Scientist: A binder for this site on Transcription regulator PadR N-terminal domain-containing protein has to cover aromatic and aliphatic side chains while accommodating the charged ones among them. How does it manage both?

The target sequence: MHASKVEVVVLGLLAEEPLYGYDLLERFRTRSMGFWVEVGKASVYQTLRRLEEHALASGRPQEGTEGPDRRVYRITAAGRARLRAGLRERVADARPYETDAALALGFVHLLPLDDARRAVGEREMALYEWRSTIAGERERAASAQGAAGAVALRMLDLQDALAETEQRWLQAFGDDLPKLRA

The starting binder: MEEVEEFLEDVLDEGEEATDEELAYMIDGAFNLVFDVLDEMDDIEDNGGDSDDDKERYEELQEIKEVIAEMLDILWDIREERTGSSFFFRRRR

Predicted complex (target, then binder):
């Protein structure tokens, strides 16, 4: 059975330290760019439930509190084995990065020229803003310590390099739109 | 059931005024409530779940689960307003 992307992230976060449910959501939020994964909040708790059902993670109630109890979740030995297999499989996967934009750009010739120019211009602006966001995340991550922080910085560097490469290509592509019979 | 309704009222009445720590406790509370609902749904399934009462309770639990999910979204939206939008959890809007 192959672990989903969300399962891999949840197991990975729990392998770094035990967490409350709130902490798990916060880790998804603060490290989301490094994971390259977009999920809904329901998917996180549904995944955590499935991990408990399969004994890959466990939750323990906090003592001494009445009303809403809090649970501390931690990875099990079986969960660590599942995580290692999932990480190895995904790192070895040579499939290319996919984007909705690449799909749409492959049909740009079906847009009227003015529409194509506008769409390309909007993407150029979005990439500029995206690189600014990456830079901000890099500054925040620069104070992070340990291997996880170092890896996060390198993943942000990769995201920025990909965006920069697309910016250069997109500018030339936009200039050529009239020739492409859009 | 009454516990879920009381928790919902607290979220609607106090969520925007909650401290960051109180908000974290409310979010963990929502996790606890949804897991309790899922545990009861699993118990019904494990014990056959064929009676009319079992089917009615199961459907009620599904509705409760959806309410709790909405409460979680409300609490998290409040959290994001304090810290700016999160790319990870906000696909659109």
């Amino acid at each position: 059975m192959h672990a989903s992307k969300v399962e891999v992230v949840v197991l990975g976060l729990l392998a770094e330290e035990p967490l409350y449910g709130y902490d798990l959501l916060e880790r998804f939020r603060t490290r989301s760019m490094g994971f390259w994964v977009e999920v809904g909040k329901a998917s996180v708790y549904q995944t955590l439930r499935r991990l408990e059902e399969h004994a890959l993670a466990s939750g323990r109630p906090q003592e001494g509190t009445e009303g809403p109890d809090r649970r501390v979740y931690r990875i099990t030995a079986a969960g660590r084995a599942r995580l290692r297999a999932g990480l190895r499989e995904r790192v070895a996967d040579a499939r290319p990065y996919e984007t909705d934009a690449a799909l749409a750009l492959g049909f740009v010739h079906l847009l009227p020229l003015d529409d194509a120019r506008r769409a390309v211009g909007e993407r150029e602006m979005a990439l500029y803003e995206w690189r600014s966001t990456i830079a901000g995340e890099r500054e925040r991550a620069a104070s992070a310590q340990g291997a996880a922080g170092a890896v996060a910085l390198r993943m942000l560097d990769l995201q920025d390099a990909l965006a920069e490469t697309e910016q250069r290509w997109l500018q030339a592509f936009g200039d050529d739109l009239p020739k492409l019979r859009a | 059931m009454e516990e879920v309704e009381e928790f919902l009222e607290d979220v609607l009445d106090e969520g925007e005024e909650a401290t960051d720590e109180e908000l974290a406790y409310m979010i963990d509370g929502a996790f606890n409530l949804v897991f309790d609902v899922l545990d009861e749904m699993d118990d019904i399934e494990d014990n056959g779940g064929d009676s009319d009462d079992d089917k009615e309770r199961y459907e009620e639990l599904q509705e409760i689960k959806e309410v709790i999910a909405e409460m979680l979204d409300i609490l998290w939206d409040i959290r994001e307003e304090r810290t700016g939008s999160s790319f990870f959890f906000r696909r659109r809007r």

Colleague: It lays two helices and a tail across the site. Every structure and outcome here is a computed prediction, with nothing measured at the bench. Each mutant is compared with the parent, the best design so far.

Scientist: Is predicted binding preserved, improved, or reduced following D42E+L72Y+W76H?

Colleague: Reduced, and no reliable pose emerges. In the parent, Asp42 pairs with target Arg49, Leu72 touches target Lys41 and Tyr45, and Trp76 covers target Tyr22, Leu25, Arg29 and Lys41. Shrinking that broad ring may hurt, but the three swaps can't be separated.

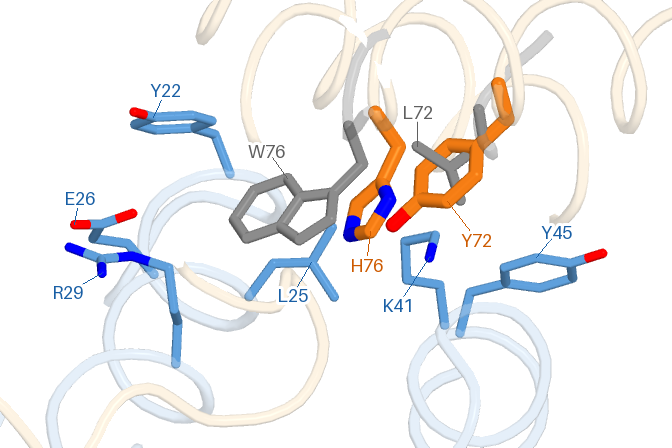
W76H and L72Y, overlaid on the parent's pose near target Tyr22, Lys41 and Tyr45, with old side chains gray, new ones orange and target residues blue. Each close-up shows one of several predicted models, with close polar atoms joined by dashes; a bond that most other predictions lack is treated as absent in the text.

Scientist: If we make L72I, do we lose predicted affinity?

Colleague: No, we gain it. Ile72 keeps target Tyr45 and lets go of Lys41, while the binder's tail adjusts, with Phe87 reaching target Thr133. The branched side chain may fit better, though the contacts don't settle why. This becomes the parent.

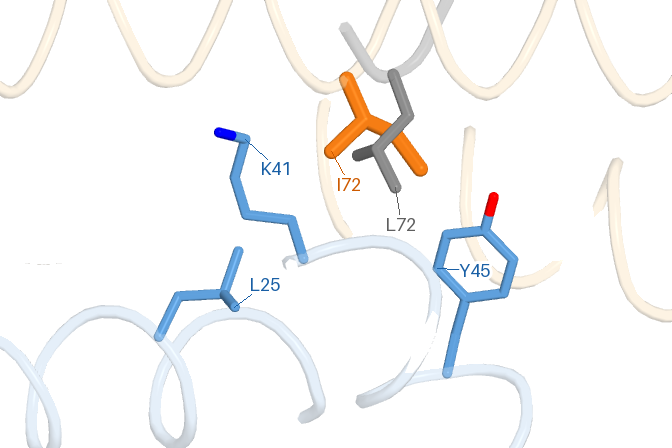
L72I beside target Leu25, Lys41 and Tyr45.

Scientist: Any binding benefit from N32K?

Colleague: None. It's a predicted liability. Binder Asn32 hydrogen-bonds to the backbone of target Asp69, whereas lysine finds no lasting partner. A short, neutral amide probably suits this arginine-bearing stretch better than a long cation.

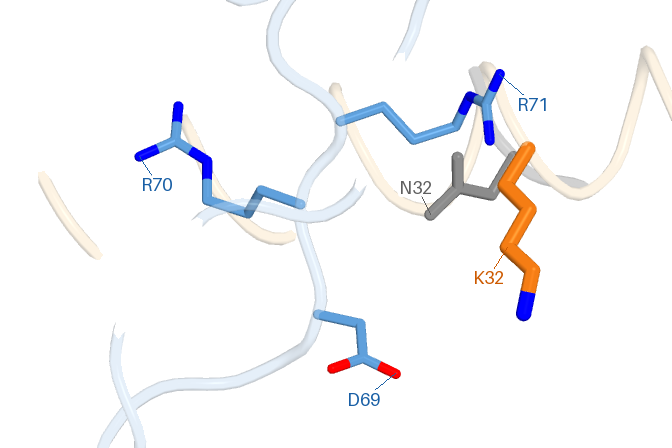
N32K near target Asp69, Arg70 and Arg71.

Scientist: How does binding fare following L38F+I72A+F88L?

Colleague: It's predicted to fall sharply, with no dependable pose. The parent's Leu38 rests against target Arg49, Ile72 against target Tyr45, and Phe88 against target Phe28, Arg29, Phe35 and Glu137. Crowding at the first or lost packing at the others could be responsible.

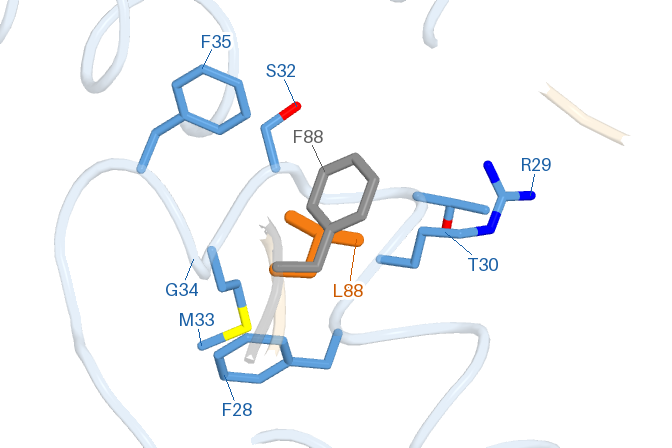
F88L near target Phe28, Arg29 and Phe35.

Scientist: Does R92D cost us affinity?

Colleague: No, predicted affinity is kept. Binder Arg92 has no stable contact, while aspartate touches target Gly40 and Ala42 and hydrogen-bonds to the backbone of Lys41 and Ala42. Those additions bring no clear gain, so the parent stays.

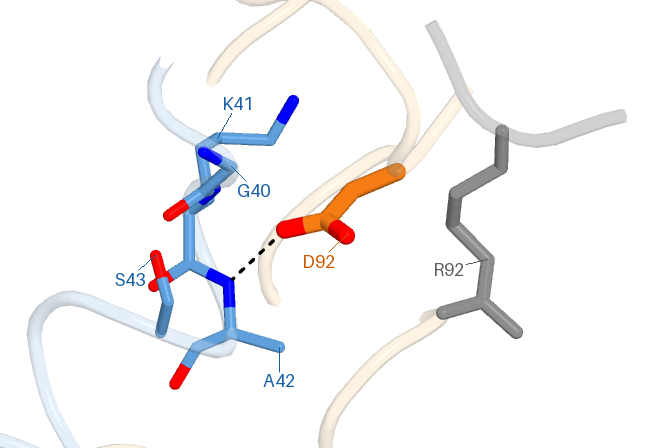
R92D beside target Gly40, Lys41 and Ala42.

Scientist: Does binding benefit from F31W?

Colleague: No, it's a large predicted liability, and the pose becomes uncertain. Binder Phe31 nestles among target Gly21, Leu25, Tyr45 and Leu48. I infer that this hydrophobic pocket fits a single ring better than the bulkier indole.

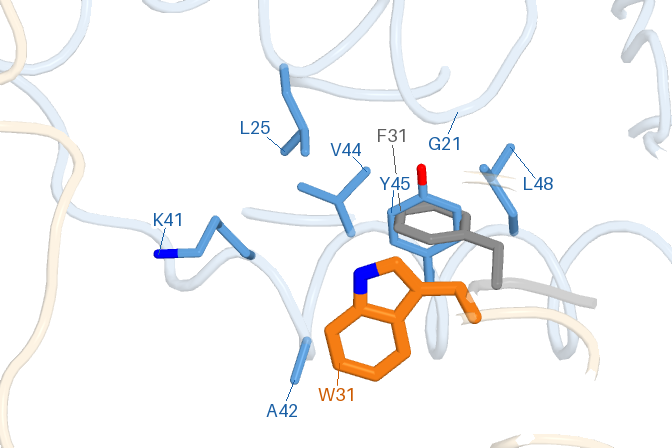
F31W among target Gly21, Leu25, Tyr45 and Leu48.

Scientist: Is binding preserved, improved, or reduced following D73Y?

Colleague: Greatly reduced in the prediction, with no trustworthy pose. Binder Asp73 forms a salt bridge with target Lys41. Tyrosine removes the charge and adds bulk, and either could explain the loss.

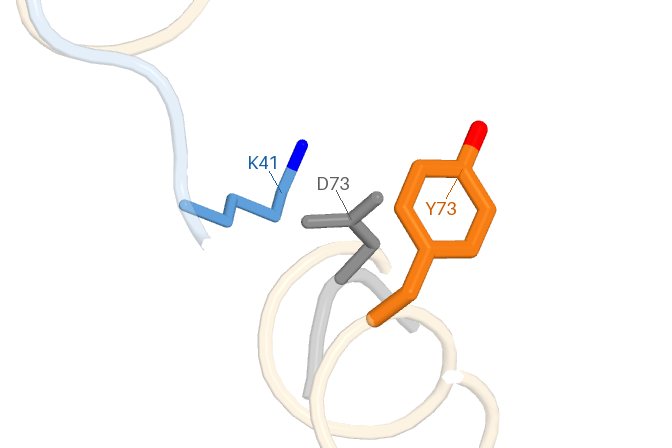
D73Y beside target Lys41.

Scientist: If we make F35M+M71A+R90F, do we lose affinity?

Colleague: No, we're predicted to gain it, and all three carry forward. Met35 keeps the old ring's contacts with target Tyr45, Leu48, Arg49 and Tyr73. Binder position 71 has no steady contact either way. Arg90 sat near the like charge of target Lys5 and made a backbone bond to Val39; Phe90 instead lies against target Leu25, Phe28, Val39, Gly40 and Lys41. Binder Asn32 also switches its hydrogen bond to target Tyr73, and binder Asp36 pairs with target Arg71. The new hydrophobic packing plausibly helps, but no swap is isolated.

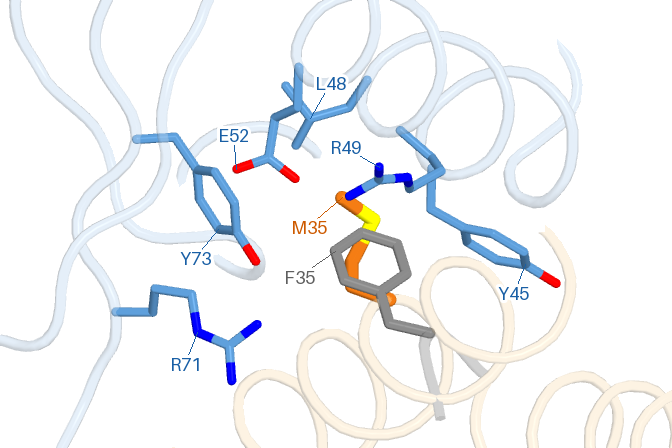
F35M among target Tyr45, Leu48, Arg49 and Tyr73.

Scientist: Any binding benefit from R91K?

Colleague: No predicted benefit, no harm. Both side chains touch target Val39, and lysine adds Glu38. The backbone-to-backbone hydrogen bond with Val39 survives, which may be why the swap matters so little. The parent keeps Arg91.

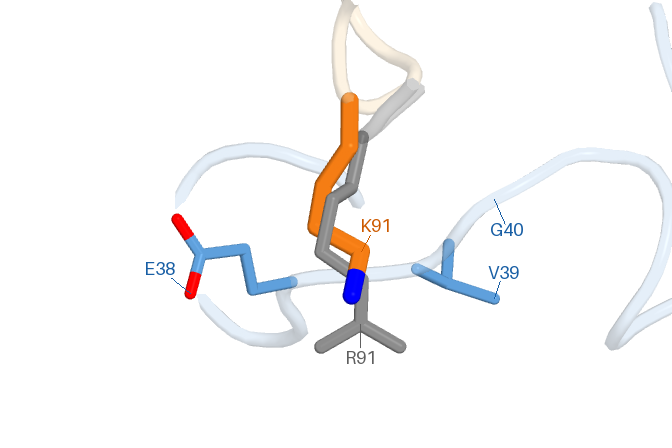
R91K alongside target Glu38, Val39 and Gly40.

Scientist: What happens to binding following D42Q?

Colleague: It's predicted to be preserved. Binder Asp42 pairs with target Arg49 but sits near the negative Glu53. Glutamine hydrogen-bonds to Arg49 and removes that repulsion, while binder Asp39 loses its own bridge to Arg49. The effects may cancel, and Asp42 stays.

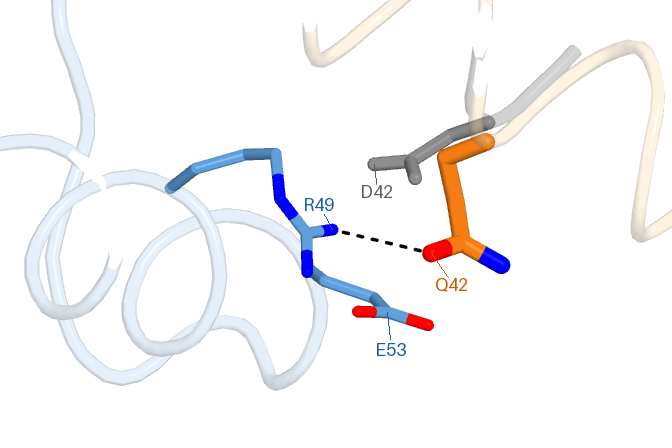
D42Q near target Arg49 and Glu53.

Scientist: Do we give up affinity with M35V+R79E+F87R?

Colleague: Yes, predicted affinity falls steeply, leaving no credible pose. Valine has less reach than the parent's Met35. Binder Arg79 bonds to target Tyr22 and Glu26, so glutamate could face a like charge. Binder Phe87 covers target Gly34, Phe35, Trp130 and Thr133, a largely nonpolar patch that may not suit arginine. Any of these could contribute.

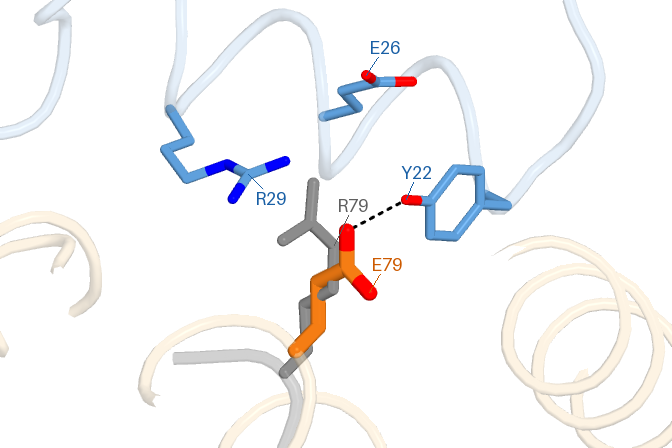
R79E near target Tyr22, Glu26 and Arg29.

Scientist: Is there a binding benefit from A24K+R79H+F88K?

Colleague: Yes, a predicted benefit, making this the parent. Lys24 touches target Tyr22, as alanine did. His79 gives up the salt bridge to target Glu26 but hydrogen-bonds to both it and Tyr22, rests on that ring, and avoids the old repulsion from target Arg29. Binder Phe88 by now only grazes target Gly34, and lysine there has no steady partner. Histidine offers a plausible explanation, though the credit belongs to the set.

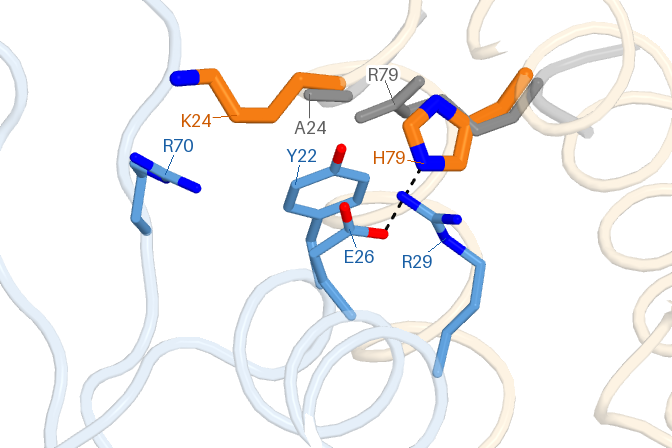
R79H and A24K near target Tyr22, Glu26, Arg29 and Arg70.

Scientist: Is binding preserved, improved, or reduced following I27V+F31W+F90L?

Colleague: Heavily reduced, by prediction. Val27 still touches target Tyr22. Trp31 retains the pocket contacts and hydrogen-bonds to target Tyr73, but binder Asn32 loses its bond there and Asp36 its bridge to target Arg71. Leu90 leaves the hydrophobic patch and touches only target Glu38. Tryptophan already hurt alone, but may not be the only cause here.

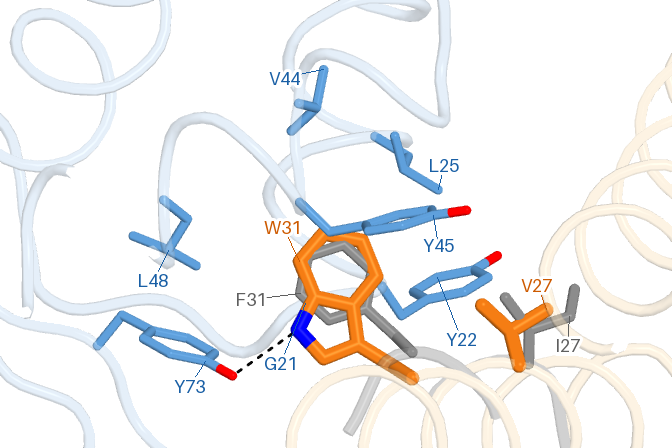
F31W and I27V near target Tyr22, Leu25, Tyr45 and Tyr73.

Scientist: If we make I27V+D28N+F90L, do we lose affinity?

Colleague: Yes, a large drop is predicted. Val27 keeps target Tyr22. Asn28 preserves the hydrogen bonds to the backbone of target Gly21 and Tyr22, but loses the salt bridge with Arg70. Leu90 again leaves target Leu25 and Phe28, settling by Glu38 and Val39. Both losses are suspects, and a cost from valine can't be excluded.

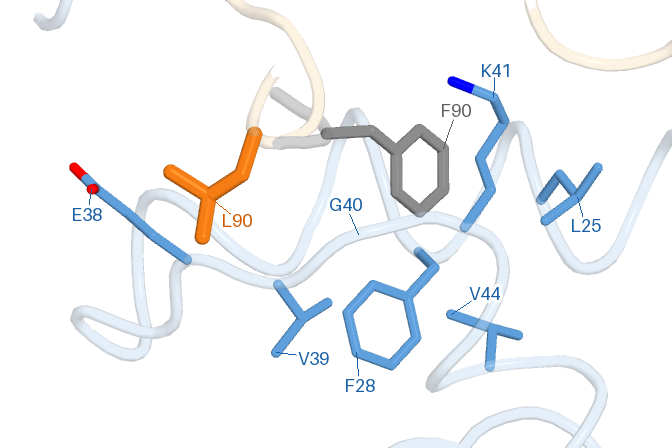
F90L near target Leu25, Phe28, Glu38 and Val39.

Scientist: Any binding benefit from D28M?

Colleague: None. It's a major predicted liability. Met28 touches target Tyr22 and Asp69 but forfeits both the backbone hydrogen bonds and the Arg70 bridge. Aspartate probably suits this spot because one small carboxylate can accept bonds from the start of a target helix while pairing with arginine.

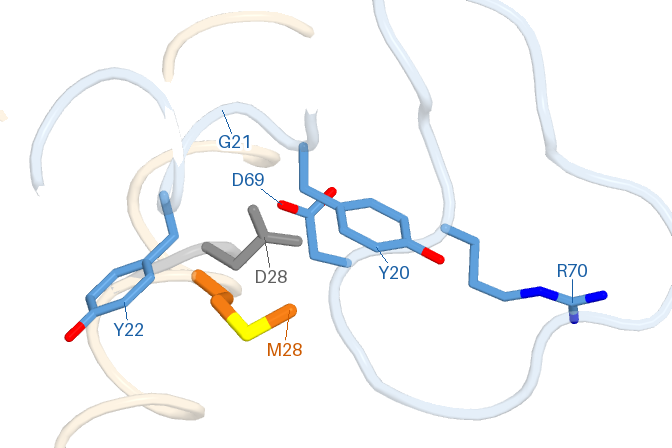
D28M near target Gly21, Tyr22, Asp69 and Arg70.

Scientist: Which design comes out best overall?

Colleague: The one carrying L72I, F35M+M71A+R90F and A24K+R79H+F88K. Its predicted binding is far better than the starting binder's, and its modelled interface is confident.

Its sequence: MEEVEEFLEDVLDEGEEATDEELKYMIDGAFNLVMDVLDEMDDIEDNGGDSDDDKERYEELQEIKEVIAEAIDILWDIHEERTGSSFKFFRRR

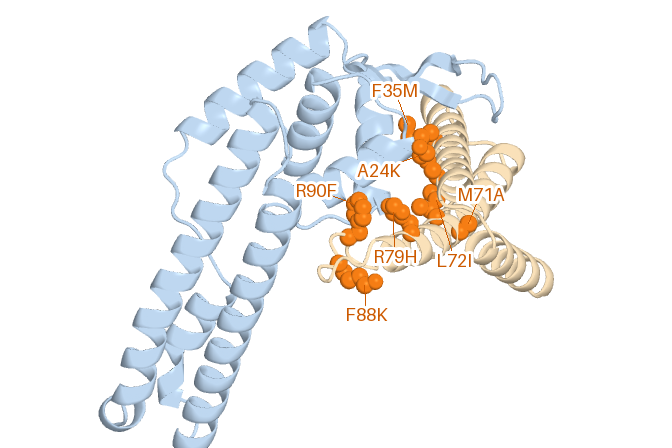
The whole final complex, with the target pale blue, the binder pale orange and side chains that differ from the start as orange spheres.

Scientist: So what does this target want from a binder?

Colleague: The predictions favor a hydrophobic center with well-placed polar partners around it. Single swaps give the firmest guidance: binder Phe31 in the pocket by target Leu25, Tyr45 and Leu48, isoleucine over leucine at binder position 72, Asp28 against the target backbone and Arg70, Asp73 facing target Lys41, and Asn32 as a compact hydrogen-bonding partner.

Grouped swaps suggest, less firmly, flexible Met35 beside target Tyr45, binder Trp76 and His79 around target Tyr22, and aromatic Phe87 and Phe90 on the target's nonpolar patches. Binder positions 42, 91 and 92 tolerate the polar swaps tried. The predictions argue against enlarging Phe31 to tryptophan, putting lysine at binder position 32, or trading Asp28 or Asp73 for a bulky uncharged side chain.